# A nanobody against a Zixibacteria sorting domain protein

The target is a secretion system C-terminal sorting domain-containing protein from candidate division Zixibacteria bacterium CG_4_9_14_3_um_filter_46_8, possibly just one domain of it. The site spans several β-strands and their neighbouring loops, and the binder is a 124-residue nanobody.

Target sequence: MKVANTSRPATEVIAERNGIIPSQFGLADAHPNPFNAQTNITFGMPTAGNVNLDIFNLMGQKVATLVNGNMEAGQHTVTWDAANFSSGIYFYKLTAGENTVTKRMALLK

Starting nanobody: QVQLVESGGGLVQAGGSLRLSCAASGRTFSIVAMGWFRQAPGKEREFVAAIEWFDGSTYYADSVKGRFTISRDNAKNTVYLQMNSLKPEDTAVYYCAASRTLIDPRDESEYDYWGQGTQVTVSS

Here is the predicted structure of the unmutated complex.
């Protein structure tokens, strides 16, 4: 799976990478947060590898997958277009190998 | 595995300052957060401060906000705890901890690796 991922037909992911390779795997706070319709999620890959970035609702149900596949080393930013999702608290979870980071964000329409 | 070594503890008078250091070695690329916990005699271990490795976000217990500052040096794989305006109730063994996962940095059960601790004693 390439960087651009499909979670639903209408929620196309725009992945980007810069030239700085982070020393650590990590997941930044989404911003904006709270957000109205769209937010950006940035994560770091110190080495290339398979990664998942999934969105969950408060009931623990996966409602979107923003990234699923092999990603190059670097810093990556993807956008979640949540226009068709209900206001509420969502969790975004980044998983790569033995590392997992989960953070939460608020959609306020 | 990751090994953590604390240093900088000691005896200090109330109102004084100390800086604790925690050097990480081993598989340090797998660490996503590091923190400090402390345990006074006869009490449960409690959260003091934590820092996320990727973006440097910091977290503090209410009892230390404004007095303690956590920071990191990525090149040395080291975190610091600058403790100012120390009080006798800050007397404890301070433990450095590191985790491969992060949901709640205040929750000690999330931390996979622990140092042996360094004693801080604040006299009145």
């Amino acid at each position: 799976m390439k960087v651009a991922n499909t979670s639903r037909p209408a929620t196309e992911v725009i992945a980007e990478r810069n030239g700085i390779i982070p020393s650590q795997f990590g997941l930044a706070d989404a911003h904006p947060n709270p957000f109205n319709a769209q937010t950006n999620i940035t994560f770091g890959m110190p080495t290339a590898g398979n990664v998942n970035l999934d969105i969950f609702n408060l009931m623990g149900q996966k409602v979107a997958t923003l990234v699923n596949g092999n990603m190059e080393a670097g810093q990556h930013t993807v956008t979640w277009d949540a226009a068709n999702f209900s206001s509420g608290i969502y969790f975004y979870k980044l998983t790569a190998g033995e590392n997992t980071v989960t953070k939460r964000m608020a959609l306020l329409k | 595995q990751v090994q953590l070594v604390e240093s900088g503890g000691g005896l200090v008078q109330a109102g004084g300052s100390l800086r604790l250091s925690c050097a990480a070695s081993g598989r340090t690329f797998s660490i996503v957060a590091m923190g400090w916990f402390r345990q006074a005699p006869g009490k449960e271990r409690e959260f003091v401060a934590a820092i996320e490795w990727f973006d440097g976000s910091t977290y503090y217990a209410d009892s230390v906000k404004g007095r303690f500052t956590i920071s990191r040096d990525n090149a040395k794989n080291t975190v610091y705890l600058q403790m100012n305006s120390l009080k006798p109730e800050d007397t404890a063994v301070y433990y450095c901890a590191a985790s491969r996962t992060l949901i709640d940095p205040r929750d000690e059960s999330e931390y996979d690796y622990w140092g042996q601790g360094t004693q801080v004693t604040v006299s009145s």

Numbering runs sequentially along each chain, without an antibody scheme. All structures and effects on binding described here come from prediction, not from laboratory measurement.

In the starting model, CDR1 places V32 against target F25 and V101, and pairs R27 with target E98. CDR2 settles F54 between the target's P22–A28 loop and the strand carrying F43 and G44. In CDR3, R100 forms a salt bridge with target E98, while the L102 backbone hydrogen bonds to target T100 and T102. This design is our first lead.

## Trial 1: V32->T and D55->N

With V32->T and D55->N, the binder is predicted to be looser than the current lead, so neither is kept. In the lead, V32 lies against target F25 and V101, while D55 in CDR2 only grazes target A28, D29 and K103. The variant cannot be placed reliably. Threonine's hydroxyl may sit poorly on a hydrophobic patch, but either substitution could be responsible.

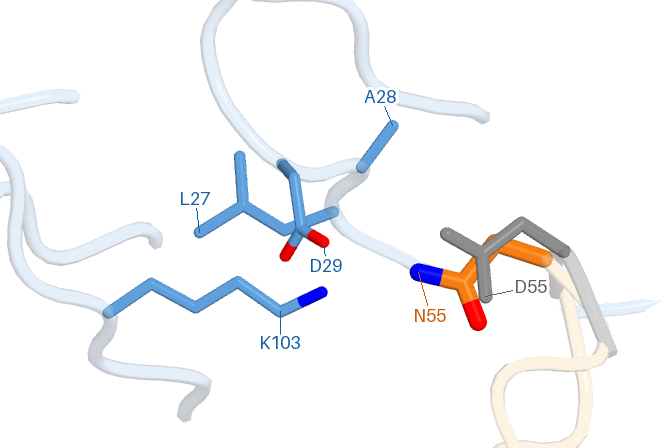
D55->N overlaid on the earlier pose, with the old side chain gray, the new one orange, and target L27, A28, D29 and K103 blue. Only one of the repeated predictions is pictured each time, with dashes for its possible hydrogen bonds; the text goes by what most predictions agree on, which may be fewer bonds.

## Trial 2: D55->S

For D55->S alone, the prediction is enhanced binding, and this becomes the current lead. Aspartate brushes target A28, D29 and K103, whereas serine makes equally faint contact with target L27 and A28. With no new bond evident, I suspect the benefit comes from removing a negative charge near target D29, which already has binder E52 close by.

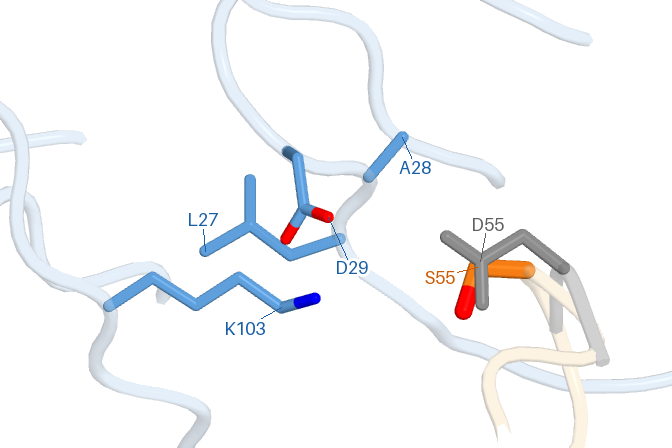
D55->S beside target L27, A28, D29 and K103.

## Trial 3: R100->G

Against the current lead, R100->G is computed to be far worse and is dropped. Arginine supplies a salt bridge to target E98, along with backbone hydrogen bonds to target N99 and T100. The glycine variant has no dependable pose. It necessarily gives up the charge pair, and its flexibility may also unsettle CDR3.

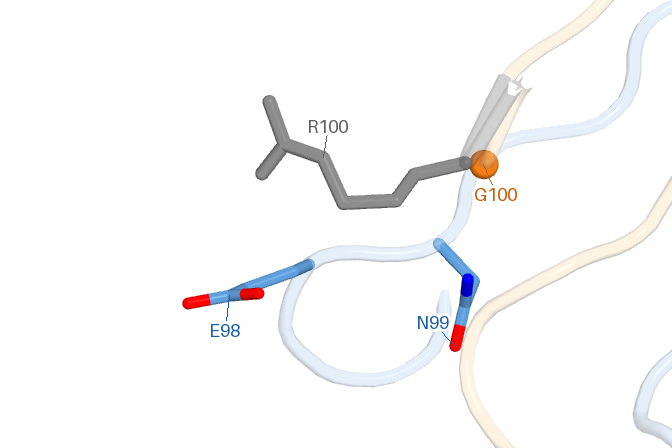
R100->G overlaid on the earlier pose, near target E98 and N99.

## Trial 4: F54->Y and I103->P

Bearing F54->Y and I103->P, the binder is expected to bind much less strongly, and the lead stands. Binder F54 is surrounded by target P22, G26, L27, A28, T42, F43, G44 and Q75, while I103 in CDR3 just reaches target T102. No convincing complex emerges for the variant. The pocket may lack room for a hydroxyl, or proline may distort the backbone beside binder L102.

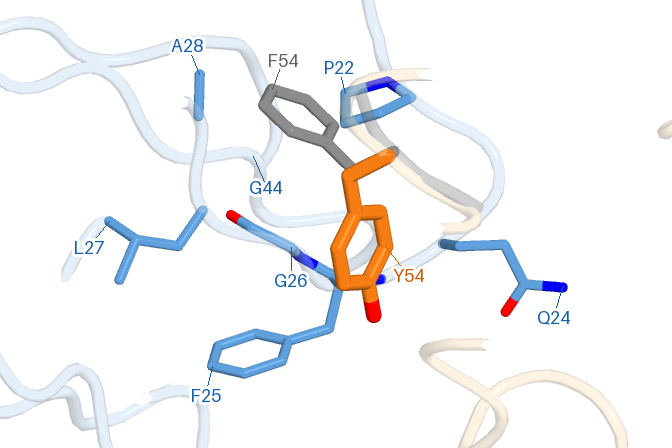
F54->Y overlaid on the earlier pose, among target P22, Q24, F25, G26, L27, A28 and G44.

## Trial 5: R27->Q and R100->E

The calculations indicate that R27->Q with R100->E strongly disfavors complex formation, so both are discarded. Binder R27 has no persistent contact in this lead, whereas R100 pairs with target E98. Glutamate would turn that attraction into repulsion. That seems the likelier cause, although the variant's placement is uncertain and the substitutions are not separated.

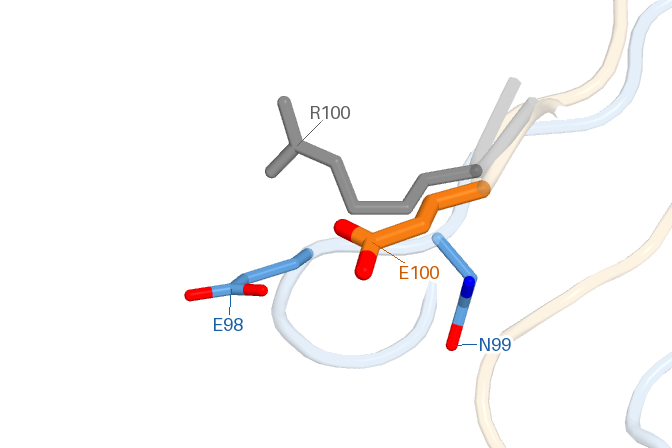
R100->E overlaid on the earlier pose, near target E98 and N99.

## Trial 6: F29->R and W53->M

With F29->R and W53->M, the binder is predicted to be much tighter, and it becomes the current lead. In CDR1, F29 only skims target S23, Q24 and F25, while arginine reaches the backbone of target P46 and makes a hydrogen bond. In CDR2, methionine rests against target Q24 as tryptophan does. A long polar side chain plausibly suits the exposed loop backbone, but the credit belongs to the pair.

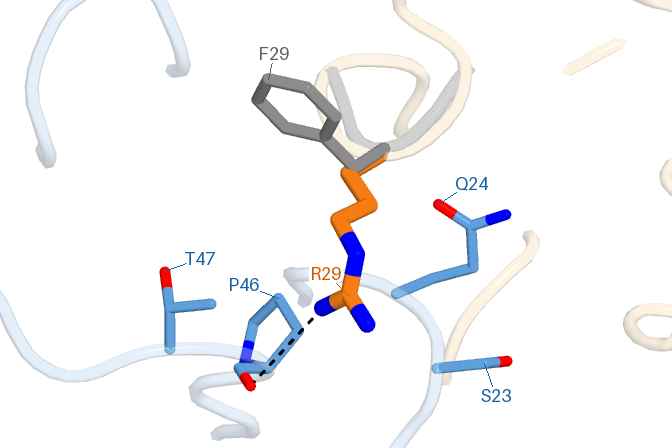
F29->R with target S23, Q24, P46 and T47.

## Trial 7: S30->I and I103->F

Compared with the current lead, S30->I with I103->F is computed to be better, and both are carried forward. At binder position 30, isoleucine gives up serine's hydrogen bond to target E98 but keeps the backbone bond to target N99. Binder F103 turns a glancing contact into packing against target F91 and T102.

Meanwhile, binder R100 loses its packing against target E98 and its backbone bond to target T100, though its salt bridge survives. The new aromatic contact may outweigh these losses, but neither substitution is tested alone.

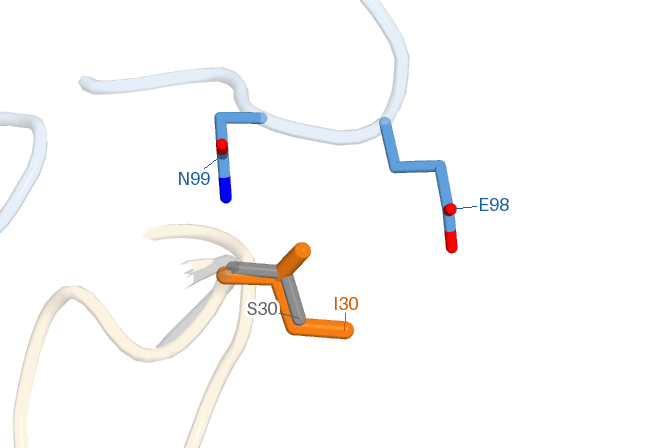
S30->I beside target E98 and N99.

## Trial 8: I30->P

Carrying I30->P, the binder is expected to bind less strongly, so isoleucine stays. Proline preserves the backbone bond to target N99 and adds packing against target F25 and N99. Binder F54 and framework N74 also gain contact with target Q24, and R100 recovers its bond to target T100. However, binder R27 loses a salt bridge with target E98, and S55 no longer packs against target A28. Proline may reshape CDR1 at a cost that the added contacts do not repay.

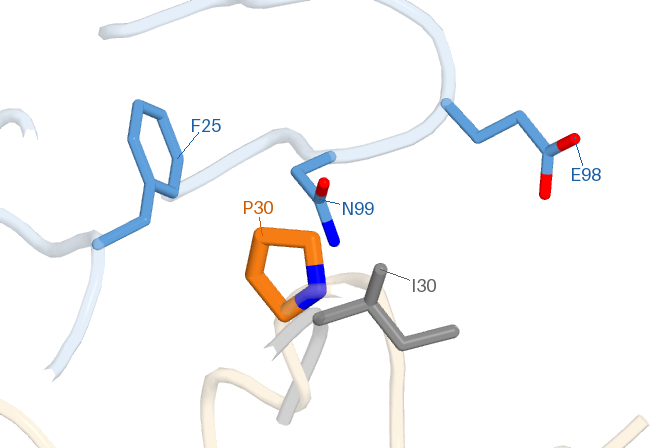
I30->P with target F25, E98 and N99.

## Trial 9: R100->S and L102->S

In the calculations, R100->S with L102->S strongly disfavors the complex, and the lead is unchanged. Both positions keep their backbone hydrogen bonds, but the salt bridge to target E98 and the packing against target V101 disappear. Binder T101 also loses its contact with target T100. Backbone pairing apparently needs support from the side chains along this strand.

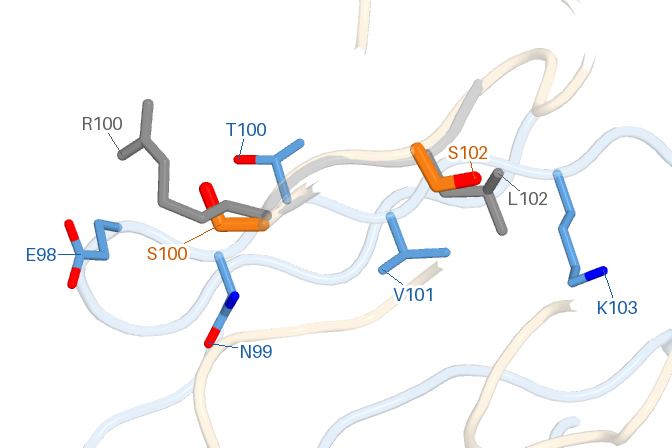
R100->S and L102->S along target E98, N99, T100, V101 and K103.

## Trial 10: R100->L

R100->L gives a binder predicted to be looser than the current lead, and it is not kept. Leucine retains the backbone bond to target N99 but cannot pair with target E98. Since no other contact changes, this is fairly direct evidence that the salt bridge matters in the model.

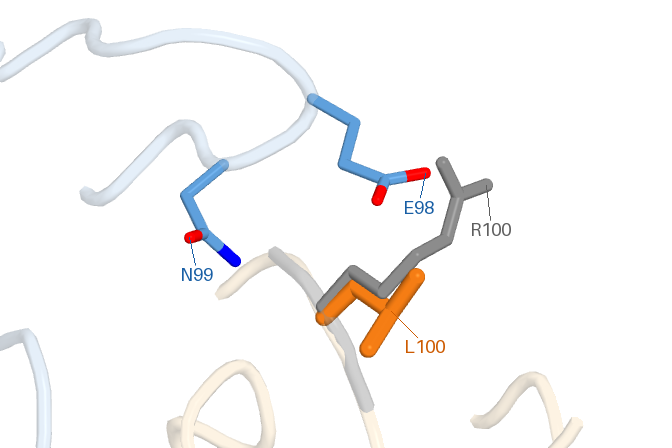
R100->L beside target E98 and N99.

## Trial 11: I30->Q and V32->K

For I30->Q with V32->K, the prediction is sharply reduced binding, and both are dropped. In the lead, I30 makes a backbone bond to target N99, and V32 nestles against target F25, N99 and V101. The variant finds no reliable docking position. Burying a long, charged lysine in that largely hydrophobic spot is probably costly, though glutamine may contribute.

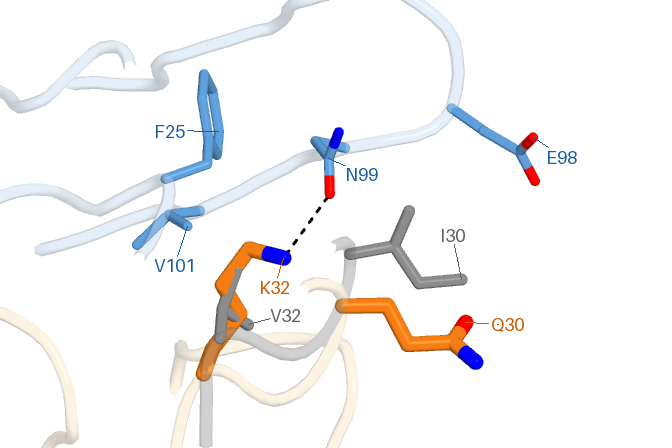
I30->Q and V32->K overlaid on the earlier pose, with target F25, E98, N99 and V101.

## Trial 12: R100->K

Set against the current lead, R100->K is computed to be roughly equivalent, and arginine stays. Lysine keeps both the salt bridge to target E98 and the backbone bond to target N99. Binder T101 loses its packing against target T100 without evident cost. Positive charge therefore seems to matter more here than arginine's particular shape.

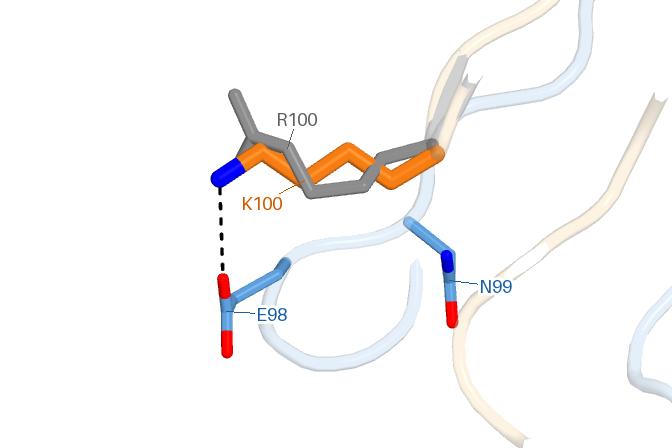
R100->K beside target E98 and N99.

## Trial 13: L102->F

Bearing L102->F, the binder is expected to bind about as strongly as before, so the lead keeps leucine. Phenylalanine preserves the backbone bonds to target T100 and T102 and the packing against target V101, and it also reaches target K103. Leucine apparently covers the useful hydrophobic surface already.

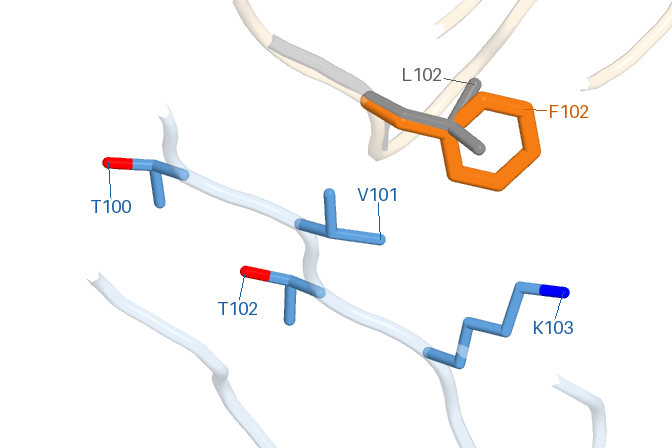
L102->F along target T100, V101, T102 and K103.

## Trial 14: I30->G

The calculations indicate that I30->G disfavors complex formation, and it is set aside. The backbone bond to target N99 persists, and binder R29 gains one to target F25. But binder R27 loses its salt bridge to target E98, as it does with proline, and V32 loses contact with target N99. Isoleucine may help mainly by holding CDR1 in a useful shape.

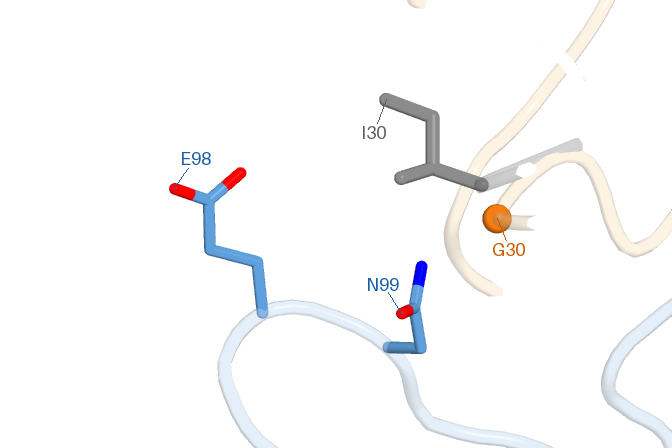
I30->G beside target E98 and N99.

## Trial 15: R100->S and T101->D

With R100->S and T101->D, the binder is predicted to be looser, and the lead stands. Serine keeps the backbone bond to target N99 but forfeits the pairing with target E98. Aspartate trades threonine's packing against target T100 for a hydrogen bond to that residue's backbone, and binder L102 slips off target V101. The new bond seems insufficient to offset those losses.

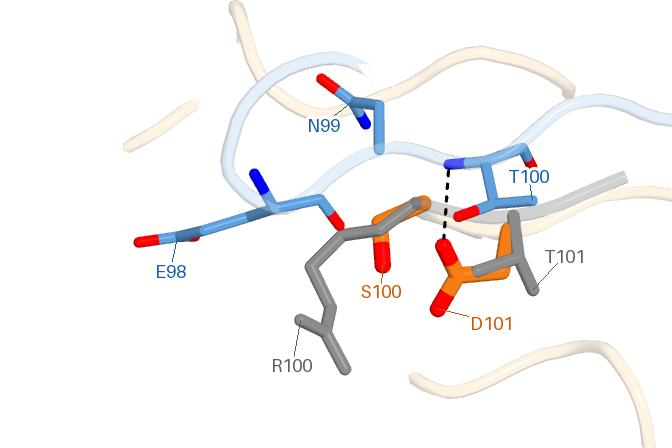
R100->S and T101->D with target E98, N99 and T100.

## Trial 16: S55->D and L102->W

For S55->D with L102->W, the prediction is reduced binding, and neither is adopted. Binder S55 sits against target A28, which aspartate only brushes. Tryptophan keeps the backbone bonds and extends leucine's packing from target V101 to target T102 and K103. Given trial 2, the restored negative charge is the natural suspect, although tryptophan's bulk could also carry a cost.

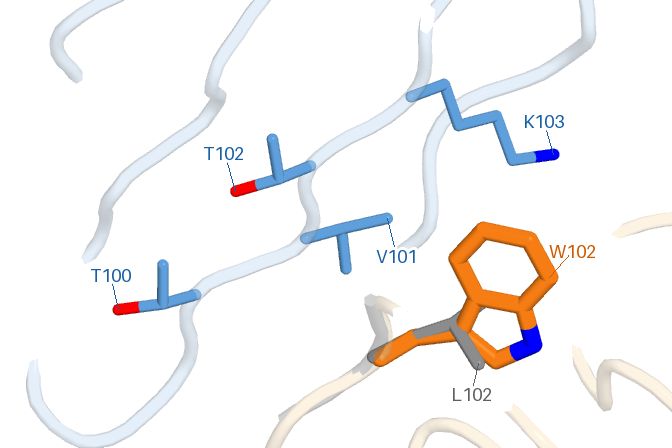
L102->W along target T100, V101, T102 and K103.

## The design with F29->R, S30->I, W53->M, D55->S and I103->F

The best design overall is the lead from trial 7. It is predicted to bind far better than the starting nanobody, and its interface is modelled with confidence.

Final sequence: QVQLVESGGGLVQAGGSLRLSCAASGRTRIIVAMGWFRQAPGKEREFVAAIEMFSGSTYYADSVKGRFTISRDNAKNTVYLQMNSLKPEDTAVYYCAASRTLFDPRDESEYDYWGQGTQVTVSS

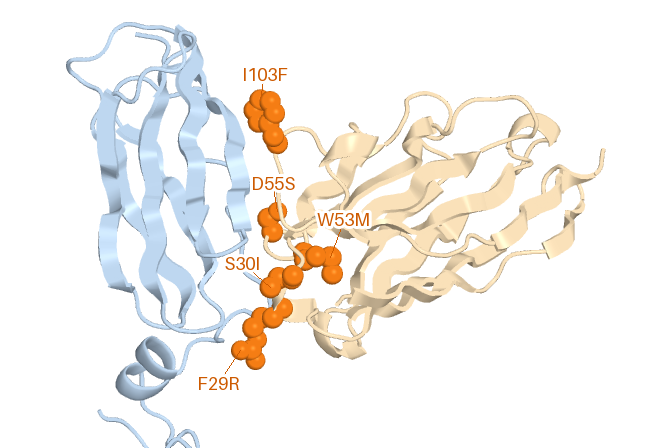
The whole final complex, with the target pale blue, the binder pale orange and the side chains that differ from the start as orange spheres.

## What this target wants from a binder

The predictions favor a CDR3 that pairs its backbone with the target's N99–K103 strand and supports that pairing with side chains. Binder position 100 needs a positive charge for target E98, from either arginine or lysine. Position 102 suits leucine or phenylalanine over target V101, and phenylalanine at 103 reaches target F91.

In CDR1 and CDR2, the models favor keeping V32 on the hydrophobic patch and F54 in its pocket, with a small neutral serine at 55. Binder R29 and M53 are supported as a pair, as are I30 and F103.

The predictions argue against removing the charge at binder position 100, placing aspartate at 55, or putting glycine or proline at 30. More tentatively, since these come only from paired substitutions, they discourage polar or charged residues at 32, tyrosine at 54, serine at 102 and proline at 103.